Engineer: I have a target, a bacterial T6SS immunity protein Tdi1 domain-containing protein, and an 88-residue minibinder as the starting design.
Target sequence: GYCNGLFKLINPSDYQDVINSCYEKEDDKSFLPFMCTAFGDVFAYVKNPRLNNYVVYLNVRYGTYLILPANLRAIFNKVMVNQSFLKGWFDLENYPVIQEKLGTPDYDECFGYSLLLAMGGSEDIENIKIVKTIPYIDICTQTIGEFEVADKY
Starting binder: SRSFAELMGMSAFERAIREHYESMNLDPEELEQLYLDLQRHVAELEEEDARDSSGGGGERRKRRKRLKKLKQMLEVMREMLEELKKKQ

Predicted starting complex, target first:
């Protein structure tokens, strides 16, 4: 993983089915998940036959998305090492505290909410557990449905 | 335990709920606490929906759609609790 485990590369075929319905902007685009965060959020490459290709960041915790450039080097330099962006989108300030309390998740695990935020769950650390990532993303996306665009940073 | 025929008829949402909570390996007390917390949240949302009779149609439809899903989730979790108690 990268950034002390905050980001990890994933096998697209493992994640594609669980995120397929949460971002349906165009029927004929290609949608390829390639990276996730320690909180189960997903980055997916999108081929857009009518416009430029791009990356979508899917925040499964809140049901929101952000459009990013399709350049992997730019994503690394702009997102993964950008402290303001990390704090605002990836909960960087809380991550070390959560790791200290719960330990480090295995490759197929993430930090997830026991009671989802969409189910009325608290954002407090007491509601965060180490969970299996794929089942967690699945319940998040099935509960929320189609994601909405987030505010810019 | 559920039969193969029942599993073939289960909705994608019910499967997601079961897969997630089964993978967490919760004991019955832990799952029951989550169930009670969700039950309380649903009751709060129902009370809020009853008071907001003058709200906009779009926002009310979203709230009611969300409420319907959460009630489905409650039913699945209740079934899971019954299944766990039978294994004891």
């Amino acid at each position: 993983g990268y950034c002390n485990g905050l980001f990890k590369l994933i096998n697209p075929s493992d994640y594609q089915d669980v995120i397929n319905s949460c971002y349906e902007k165009e029927d004929d685009k290609s949608f390829l998940p390639f990276m996730c965060t320690a909180f189960g959020d997903v980055f997916a490459y999108v081929k857009n036959p009518r416009l430029n290709n791009y990356v979508v960041y899917l925040n499964v915790r809140y049901g929101t998305y952000l459009i990013l450039p399709a350049n992997l080097r730019a994503i690394f330099n702009k997102v993964m090492v950008n402290q303001s962006f990390l704090k605002g989108w990836f909960d960087l300030e809380n991550y070390p505290v959560i790791q200290e309390k719960l330990g480090t998740p295995d490759y197929d695990e993430c930090f997830g909410y026991s009671l989802l935020l969409a189910m009325g769950g608290s954002e407090d650390i007491e509601n965060i557990k180490i969970v299996k990532t794929i089942p967690y993303i699945d319940i998040c996306t099935q509960t929320i449905g189609e994601f909405e665009v987030a505010d810019k940073y | 335990s559920r039969s193969f025929a029942e599993l073939m008829g289960m909705s994608a949402f019910e499967r997601a709920i079961r897969e997630h909570y089964e993978s967490m390996n919760l004991d019955p007390e832990e799952l029951e606490q989550l169930y009670l917390d969700l039950q309380r949240h649903v009751a709060e949302l129902e009370e809020e929906d009853a008071r907001d009779s003058s709200g906009g149609g779009g926002e009310r439809r979203k709230r009611r759609k969300r409420l319907k899903k959460l009630k489905q989730m409650l039913e699945v979790m209740r079934e899971m609790l019954e299944e766990l108690k039978k294994k004891q």
Where on the target does this binder sit?

Analyst: Mainly along a target helix running from Ile134 to Ile144, beside a strand with Val131 and Lys132 and loops holding Ser114, Leu115, Met119 and Gly120. The binder's helix 2 supplies most of the contacts: Phe13, Ala16, Ile17, Glu19, His20, Tyr21, Ser23 and Met24. Helix 3 adds Leu34, Leu38 and His41, and helix 4 adds Lys62, Leu70 and Met73. The structures are computed, and the binding calls are inferred from how their interfaces score; nothing here is measured, so real binding remains unknown.

Engineer: Start with Ile17→Val, in the middle of helix 2. Is it true that this mutation leaves binding to the target unaffected?

Analyst: Yes, predicted binding is essentially unchanged, and the starting design stays the current lead. Ile17 lies against the target's Ile139, and Val17 does the same. Both side chains are nonpolar and similar in size, which probably explains why the swap matters so little.

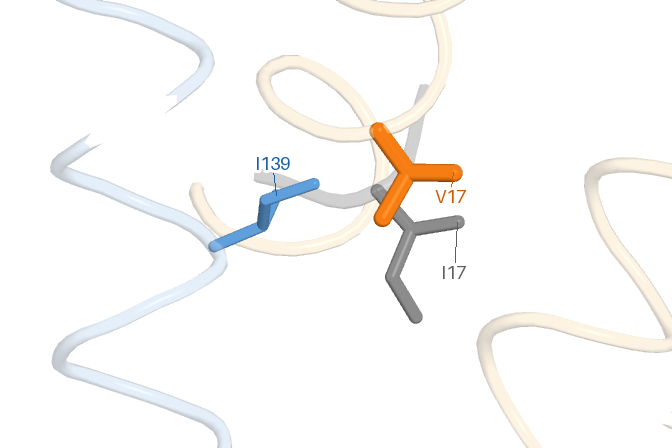
Ile17→Val beside the target's Ile139, with the old side chain in gray, the new one in orange and the target in blue. Here and below, any dashes link polar atoms that lie close in one sampled model; the text follows the consensus of the predictions, so the two can differ.

Engineer: Next, Lys62→Ala on helix 4. Classify its effect on binding: increased, decreased or unchanged?

Analyst: Increased, by prediction, so Ala62 is carried forward in the new current lead. Lys62 forms a salt bridge with the target's Glu148, and Ala62 has no lasting contact with the target. Elsewhere, the binder's Met73 gains a contact with the target's Thr143. Losing a salt bridge would not normally suggest an improvement, and the contacts do not really explain this one. At most, they suggest that the bridge contributes little here.

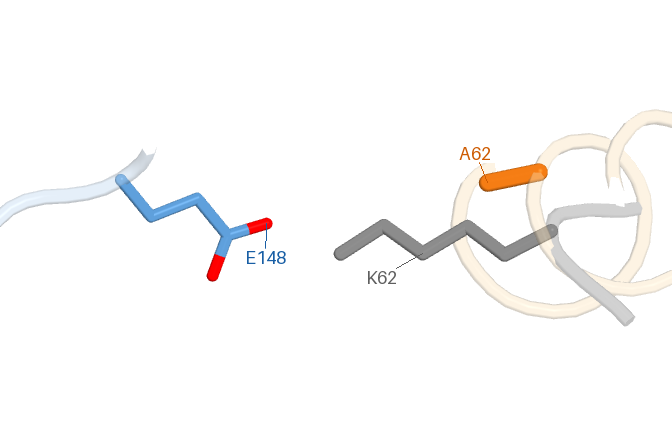
Lys62→Ala, with the target's Glu148.

Engineer: Now His20→Arg on helix 2, where the histidine touches the target's Val131, Pro135, Tyr136 and Ile139. Affinity-enhancing, affinity-reducing or affinity-neutral?

Analyst: Affinity-reducing, and by a large margin in the predictions; His20 stays in the current lead. The histidine has four target neighbours, whereas the model cannot place Arg20 with any confidence. A likely reason is charge: those neighbours are mostly nonpolar, and a long, positively charged side chain gains little from them.

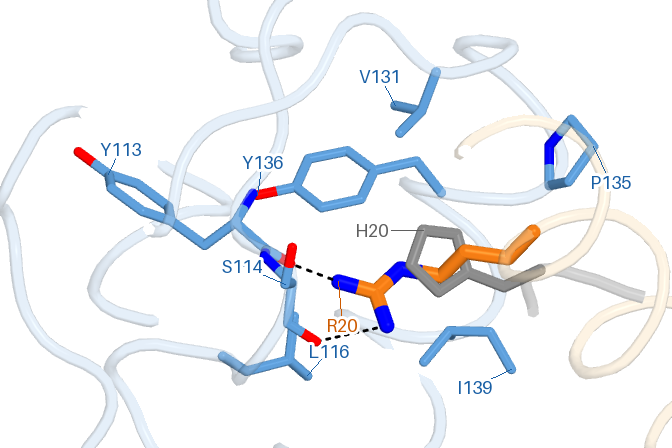
His20→Arg, with the target's Val131, Pro135, Tyr136 and Ile139 among the residues drawn.

Engineer: Same position, different side chain: His20→Phe. Does this variant lose or gain affinity relative to the current lead?

Analyst: It gains affinity, according to the predictions, and Phe20 joins Ala62 in the new current lead. Phe20 keeps all four of the histidine's neighbours: Val131, Pro135, Tyr136 and Ile139. The binder's Ser23 loses its contact with the target's Lys132, evidently at no great cost. Since the neighbours are the same, the benefit plausibly comes from the side chain's character: phenylalanine is aromatic and less polar than histidine, which suits this greasy patch.

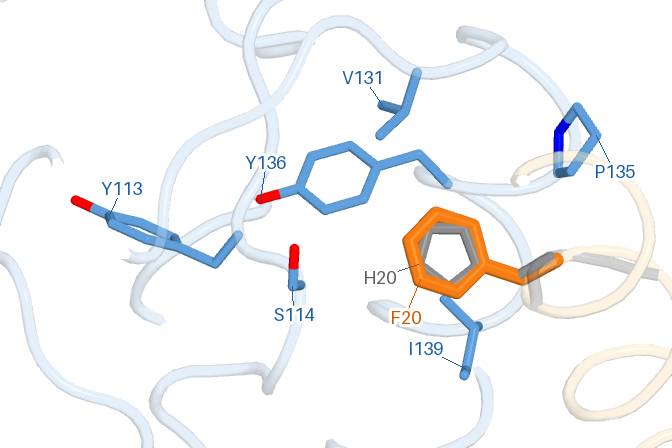
His20→Phe, with the target's Val131, Pro135, Tyr136 and Ile139 among the residues drawn.

Engineer: Then a double variant, Arg15→Asn/Asp37→Met. Arg15 is on helix 2 without a lasting target contact, and Asp37 is on helix 3, only grazing the target's Leu115. Does it bind more tightly or more loosely than the current lead?

Analyst: More loosely, the predictions say, so neither mutation is kept. Asn15 still has no lasting contact with the target, while Met37 sits more firmly against Leu115 than Asp37 did. One extra nonpolar contact therefore does not guarantee a better design. The contacts do not explain the drop, and the pair cannot be separated here.

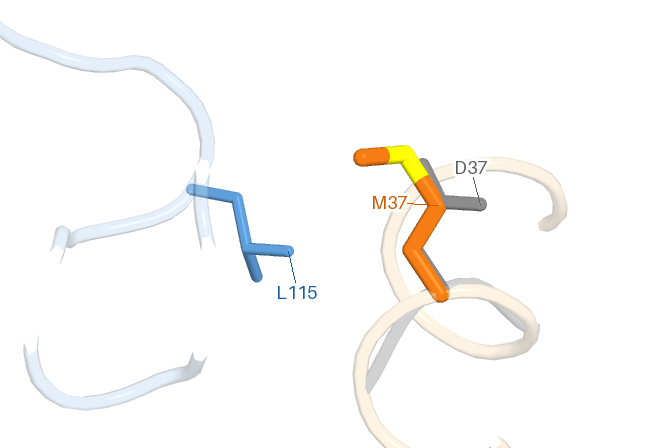
Asp37→Met from the double variant, with the target's Leu115.

Engineer: Another pair: Tyr21→Met on helix 2 with Leu34→Ile on helix 3. Is it true that together they leave binding unaffected?

Analyst: No, binding drops sharply in the predictions, and both mutations are dropped. The Tyr21 side chain hydrogen-bonds to the backbone of the target's Ser114 and also lies against Ile139; Met21 has no lasting contact. Ile34, by contrast, keeps Leu34's contacts with Ser114 and Leu115. Some other contacts shift, including the loss of a hydrogen bond from the binder's Lys69 to the backbone of Gln142. Losing the tyrosine's polar group is the likelier cause, since methionine cannot replace that hydrogen bond, but the pair leaves this unproven.

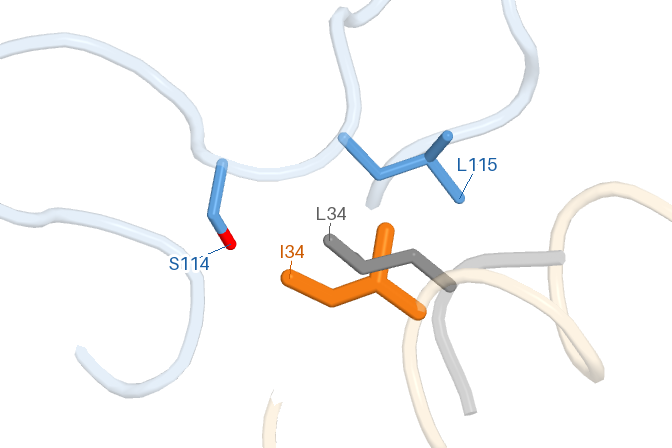
Leu34→Ile from the double variant, with the target's Ser114 and Leu115.

Engineer: Asp27→Thr falls in a binder loop. Classify the effect: increased, decreased or unchanged?

Analyst: Unchanged, as far as the predictions can tell, so Asp27 stays. Neither Asp27 nor Thr27 has a lasting contact with the target. Phe13 gains a contact with the target's Thr143, and Met73 gains one with Ile139, but these small shifts bring no predicted benefit. A position away from the interface would be expected to tolerate such a change.

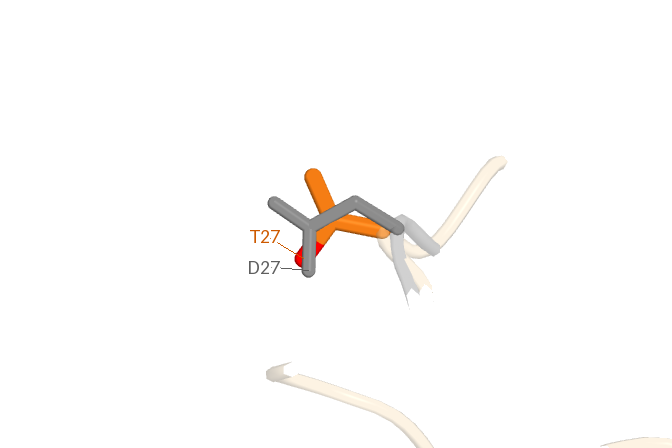
Asp27→Thr, with no target residue close enough to be drawn.

Engineer: Phe20→Arg/Lys69→Leu combines helix 2 and helix 4. Lys69 hydrogen-bonds to the backbone of the target's Gln142 and touches Thr143. How would you categorise the pair: enhancing, reducing or neutral?

Analyst: Affinity-reducing, with a large predicted loss; the current lead is unchanged. Neither Arg20 nor Leu69 settles into a position the model trusts. Arginine at position 20 also did badly on its own in place of histidine, so its charge is again a reasonable suspect. Leucine cannot make the lysine's hydrogen bond either, but its share of the loss is unknown.

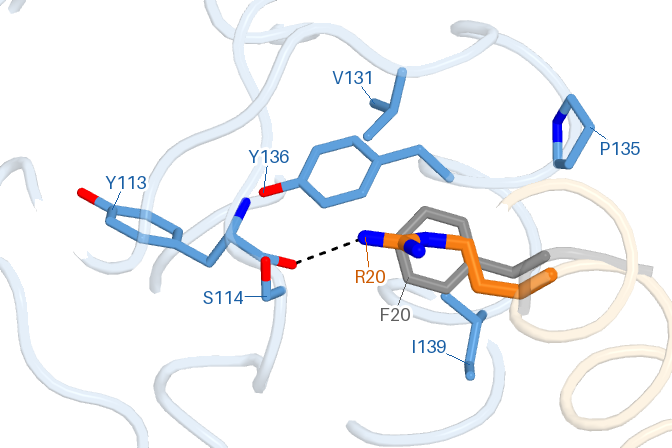
Phe20→Arg from the double variant, with the target's Val131, Pro135, Tyr136 and Ile139 among the residues drawn.

Engineer: What about Ala16→Phe/Phe20→Leu, both on helix 2? Ala16 touches the target's Asp138 and Gln142. Does the variant lose or gain affinity?

Analyst: It loses affinity, and heavily, in the predictions; Ala16 and Phe20 both stay. The model has no reliable placement for either new side chain. Size offers a possible reason: phenylalanine is far bulkier than the alanine that sits close to the target helix, while leucine gives up the aromatic ring at position 20. Which change does more harm cannot be told from this pair.

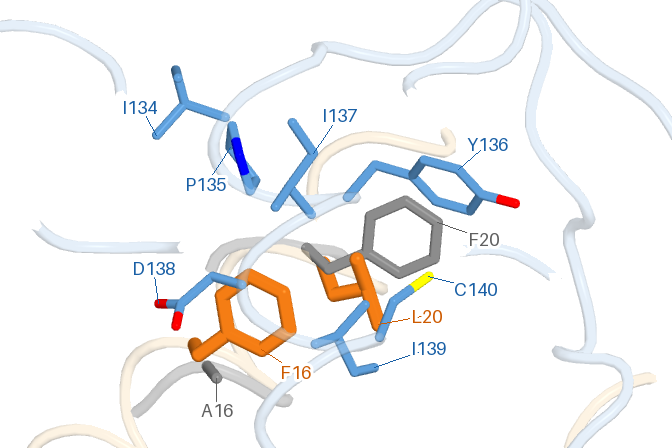
Ala16→Phe/Phe20→Leu laid onto the earlier design's pose, with the target's Pro135, Asp138 and Ile139 among the residues drawn.

Engineer: Next, Phe13→Leu/Glu19→Arg, again on helix 2. Phe13 lies against the target's Gln142, and Glu19 is near Asp138, which is also negatively charged. Tighter or looser than the current lead?

Analyst: Tighter, by prediction, and the new current lead carries Leu13 and Arg19 alongside Phe20 and Ala62. Leu13 keeps the contact with Gln142. Arg19 forms a salt bridge with the target's Asp138 and touches Pro135. Replacing a repulsion between like charges with an attraction is a sensible explanation, though the two mutations arrive together and neither can claim the gain alone.

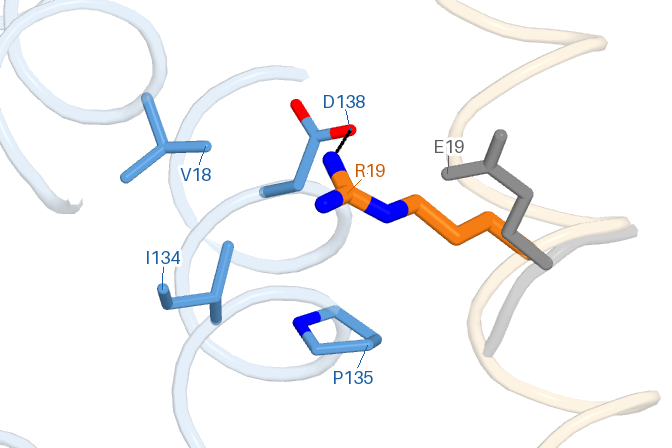
Glu19→Arg from the double variant, with the target's Val18, Ile134, Pro135 and Asp138.

Engineer: Leu13→Trp/Ser23→Leu puts larger side chains at two helix 2 positions. Does it leave binding unaffected?

Analyst: No, the predictions have binding dropping, so Leu13 and Ser23 remain. This happens despite new contacts: Trp13 reaches the target's Ile139, Gln142 and Thr143, Leu23 touches Lys132 and Pro135, and the binder's Glu30 forms a salt bridge with Lys129. Meanwhile, Ala16 loses its contacts with Asp138, Ile139 and Gln142. The added bulk may push the helix out of its close fit there, but the pair does not show which mutation is responsible.

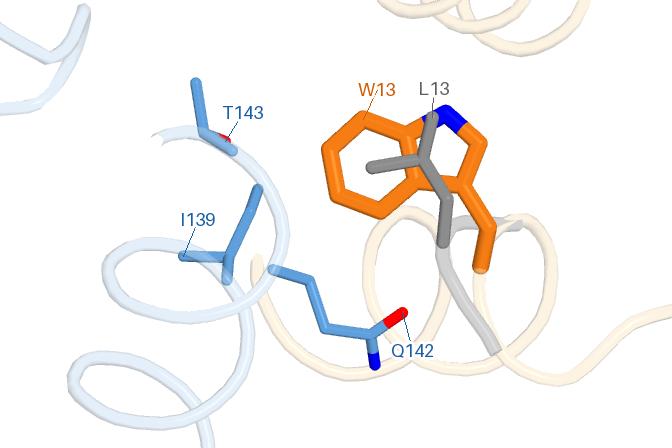
Leu13→Trp from the double variant, with the target's Ile139, Gln142 and Thr143.

Engineer: Leu34→Val on helix 3, on its own. Increased, decreased or unchanged?

Analyst: Unchanged in the predictions, and Leu34 stays. Leu34 rests against the target's Ser114 and Leu115, while the shorter Val34 only grazes them. The side chain remains nonpolar, and the looser contact seems to cost little.

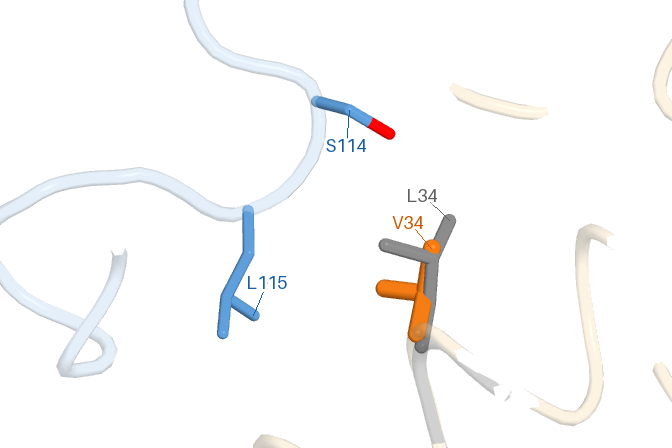
Leu34→Val, with the target's Ser114 and Leu115.

Engineer: Asp37→Glu, also on helix 3: enhancing, reducing or neutral?

Analyst: Affinity-neutral, by prediction; Asp37 is retained. Both side chains make only slight contact with the target's Leu115. The charge is the same and the length differs little, so a similar result is unsurprising.

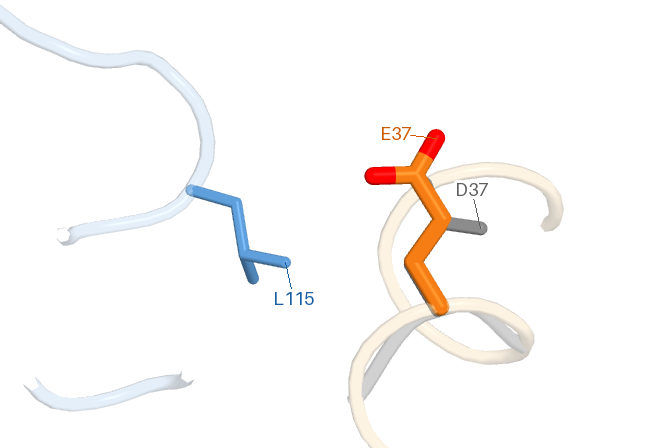
Asp37→Glu, with the target's Leu115.

Engineer: Ala12→Leu, near the start of helix 2. Does the variant lose or gain affinity?

Analyst: Neither, according to the predictions, so Ala12 stays. Alanine and leucine alike only skim the target's Gln142. The larger nonpolar side chain finds no firmer contact, which probably explains the flat result.

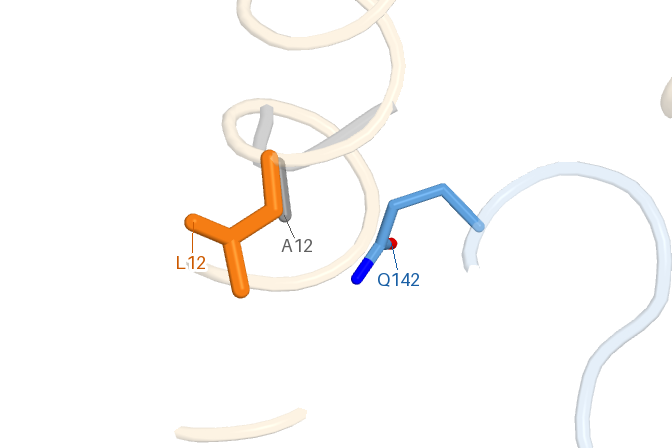
Ala12→Leu, with the target's Gln142.

Engineer: Ile17→Val again, now in the current lead with its four mutations. Does it bind more tightly or more loosely?

Analyst: Neither; it is predicted to bind about as well, and Ile17 stays. Valine again keeps the contact with the target's Ile139. The changes around it have not made this position more sensitive to the small difference in size.

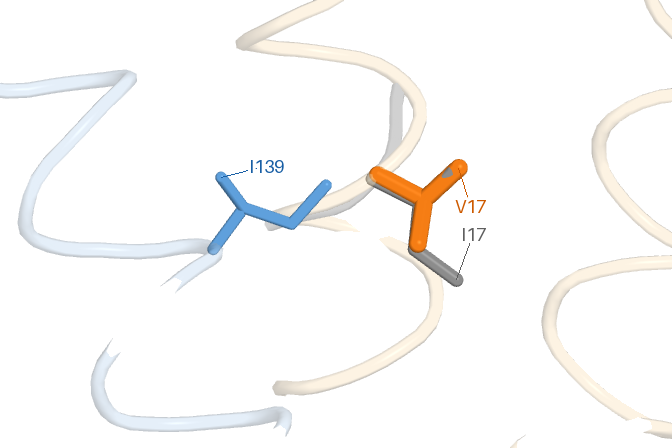
Ile17→Val in the later lead, with the target's Ile139.

Engineer: And Phe20→Tyr, which adds a hydroxyl group to the ring. Is binding unaffected?

Analyst: Yes, essentially unaffected in the predictions, and Phe20 stays. Tyr20 keeps contact with Val131, Pro135, Tyr136 and Ile139, and its side chain gains a hydrogen bond to the backbone of the target's Tyr113. However, the binder's Met24 loses its contact with Val131. The gain and the loss may offset each other.

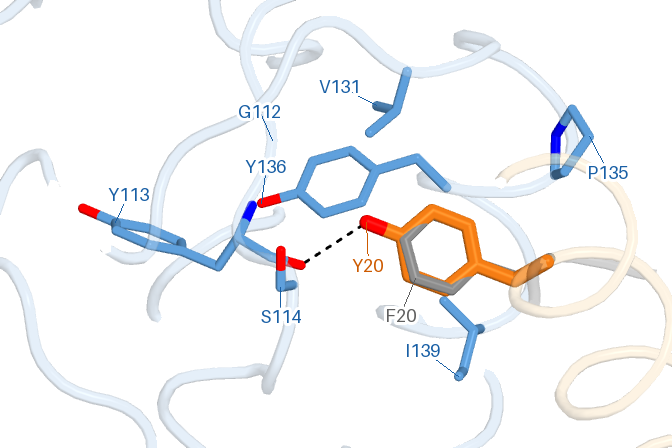
Phe20→Tyr, with the target's Tyr113, Val131, Pro135, Tyr136 and Ile139 among the residues drawn.

Engineer: Which design finishes as the overall best?

Analyst: The one carrying Phe13→Leu, Glu19→Arg, His20→Phe and Lys62→Ala. It is predicted to bind far better than the starting design.
Final binder: SRSFAELMGMSALERAIRRFYESMNLDPEELEQLYLDLQRHVAELEEEDARDSSGGGGERRARRKRLKKLKQMLEVMREMLEELKKKQ

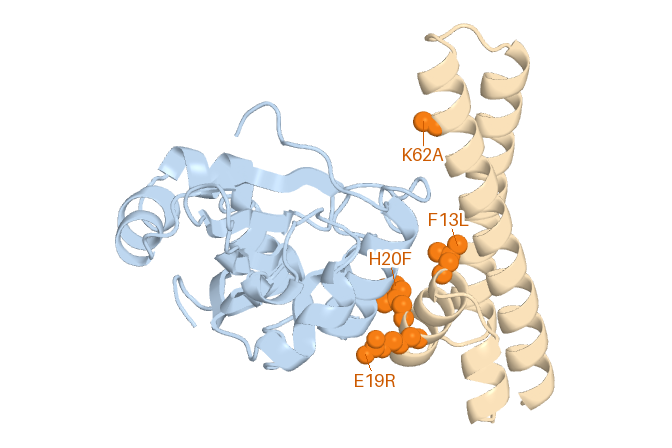
The whole final complex, with the target in pale blue, the binder in pale orange and the side chains that differ from the start as orange spheres.

Engineer: What does this target want from a binder?

Analyst: The predictions favor a helix 2 that lies closely along the target's 134–144 helix. Position 20 matters most clearly: it wants an aromatic side chain against Val131, Pro135, Tyr136 and Ile139. Phenylalanine and tyrosine do about equally well, histidine is weaker, and arginine is to be avoided. Leucine there is doubtful, having been tried only alongside Ala16→Phe.

Near Asp138, position 19 favors a positive charge over a negative one, though that evidence comes paired with Phe13→Leu. Position 17 needs a modest nonpolar side chain, either isoleucine or valine, against Ile139. Position 16 seems best kept small, and tryptophan at 13 looks unhelpful, but both cautions rest on double variants.

Tyr21 and Lys69, which hydrogen-bond to the target's backbone, are worth keeping, again with the doubt that each was replaced only as part of a pair. Position 34 accepts leucine or valine. Leu38, Leu70 and Met73 surround Met119 with nonpolar side chains, but none of them has been varied.

Positions 12, 27 and 37 tolerate conservative or distant changes without reward. Finally, contacts should not simply be counted: removing the Lys62 salt bridge is predicted to help, while bulkier side chains that add contacts can accompany a predicted loss.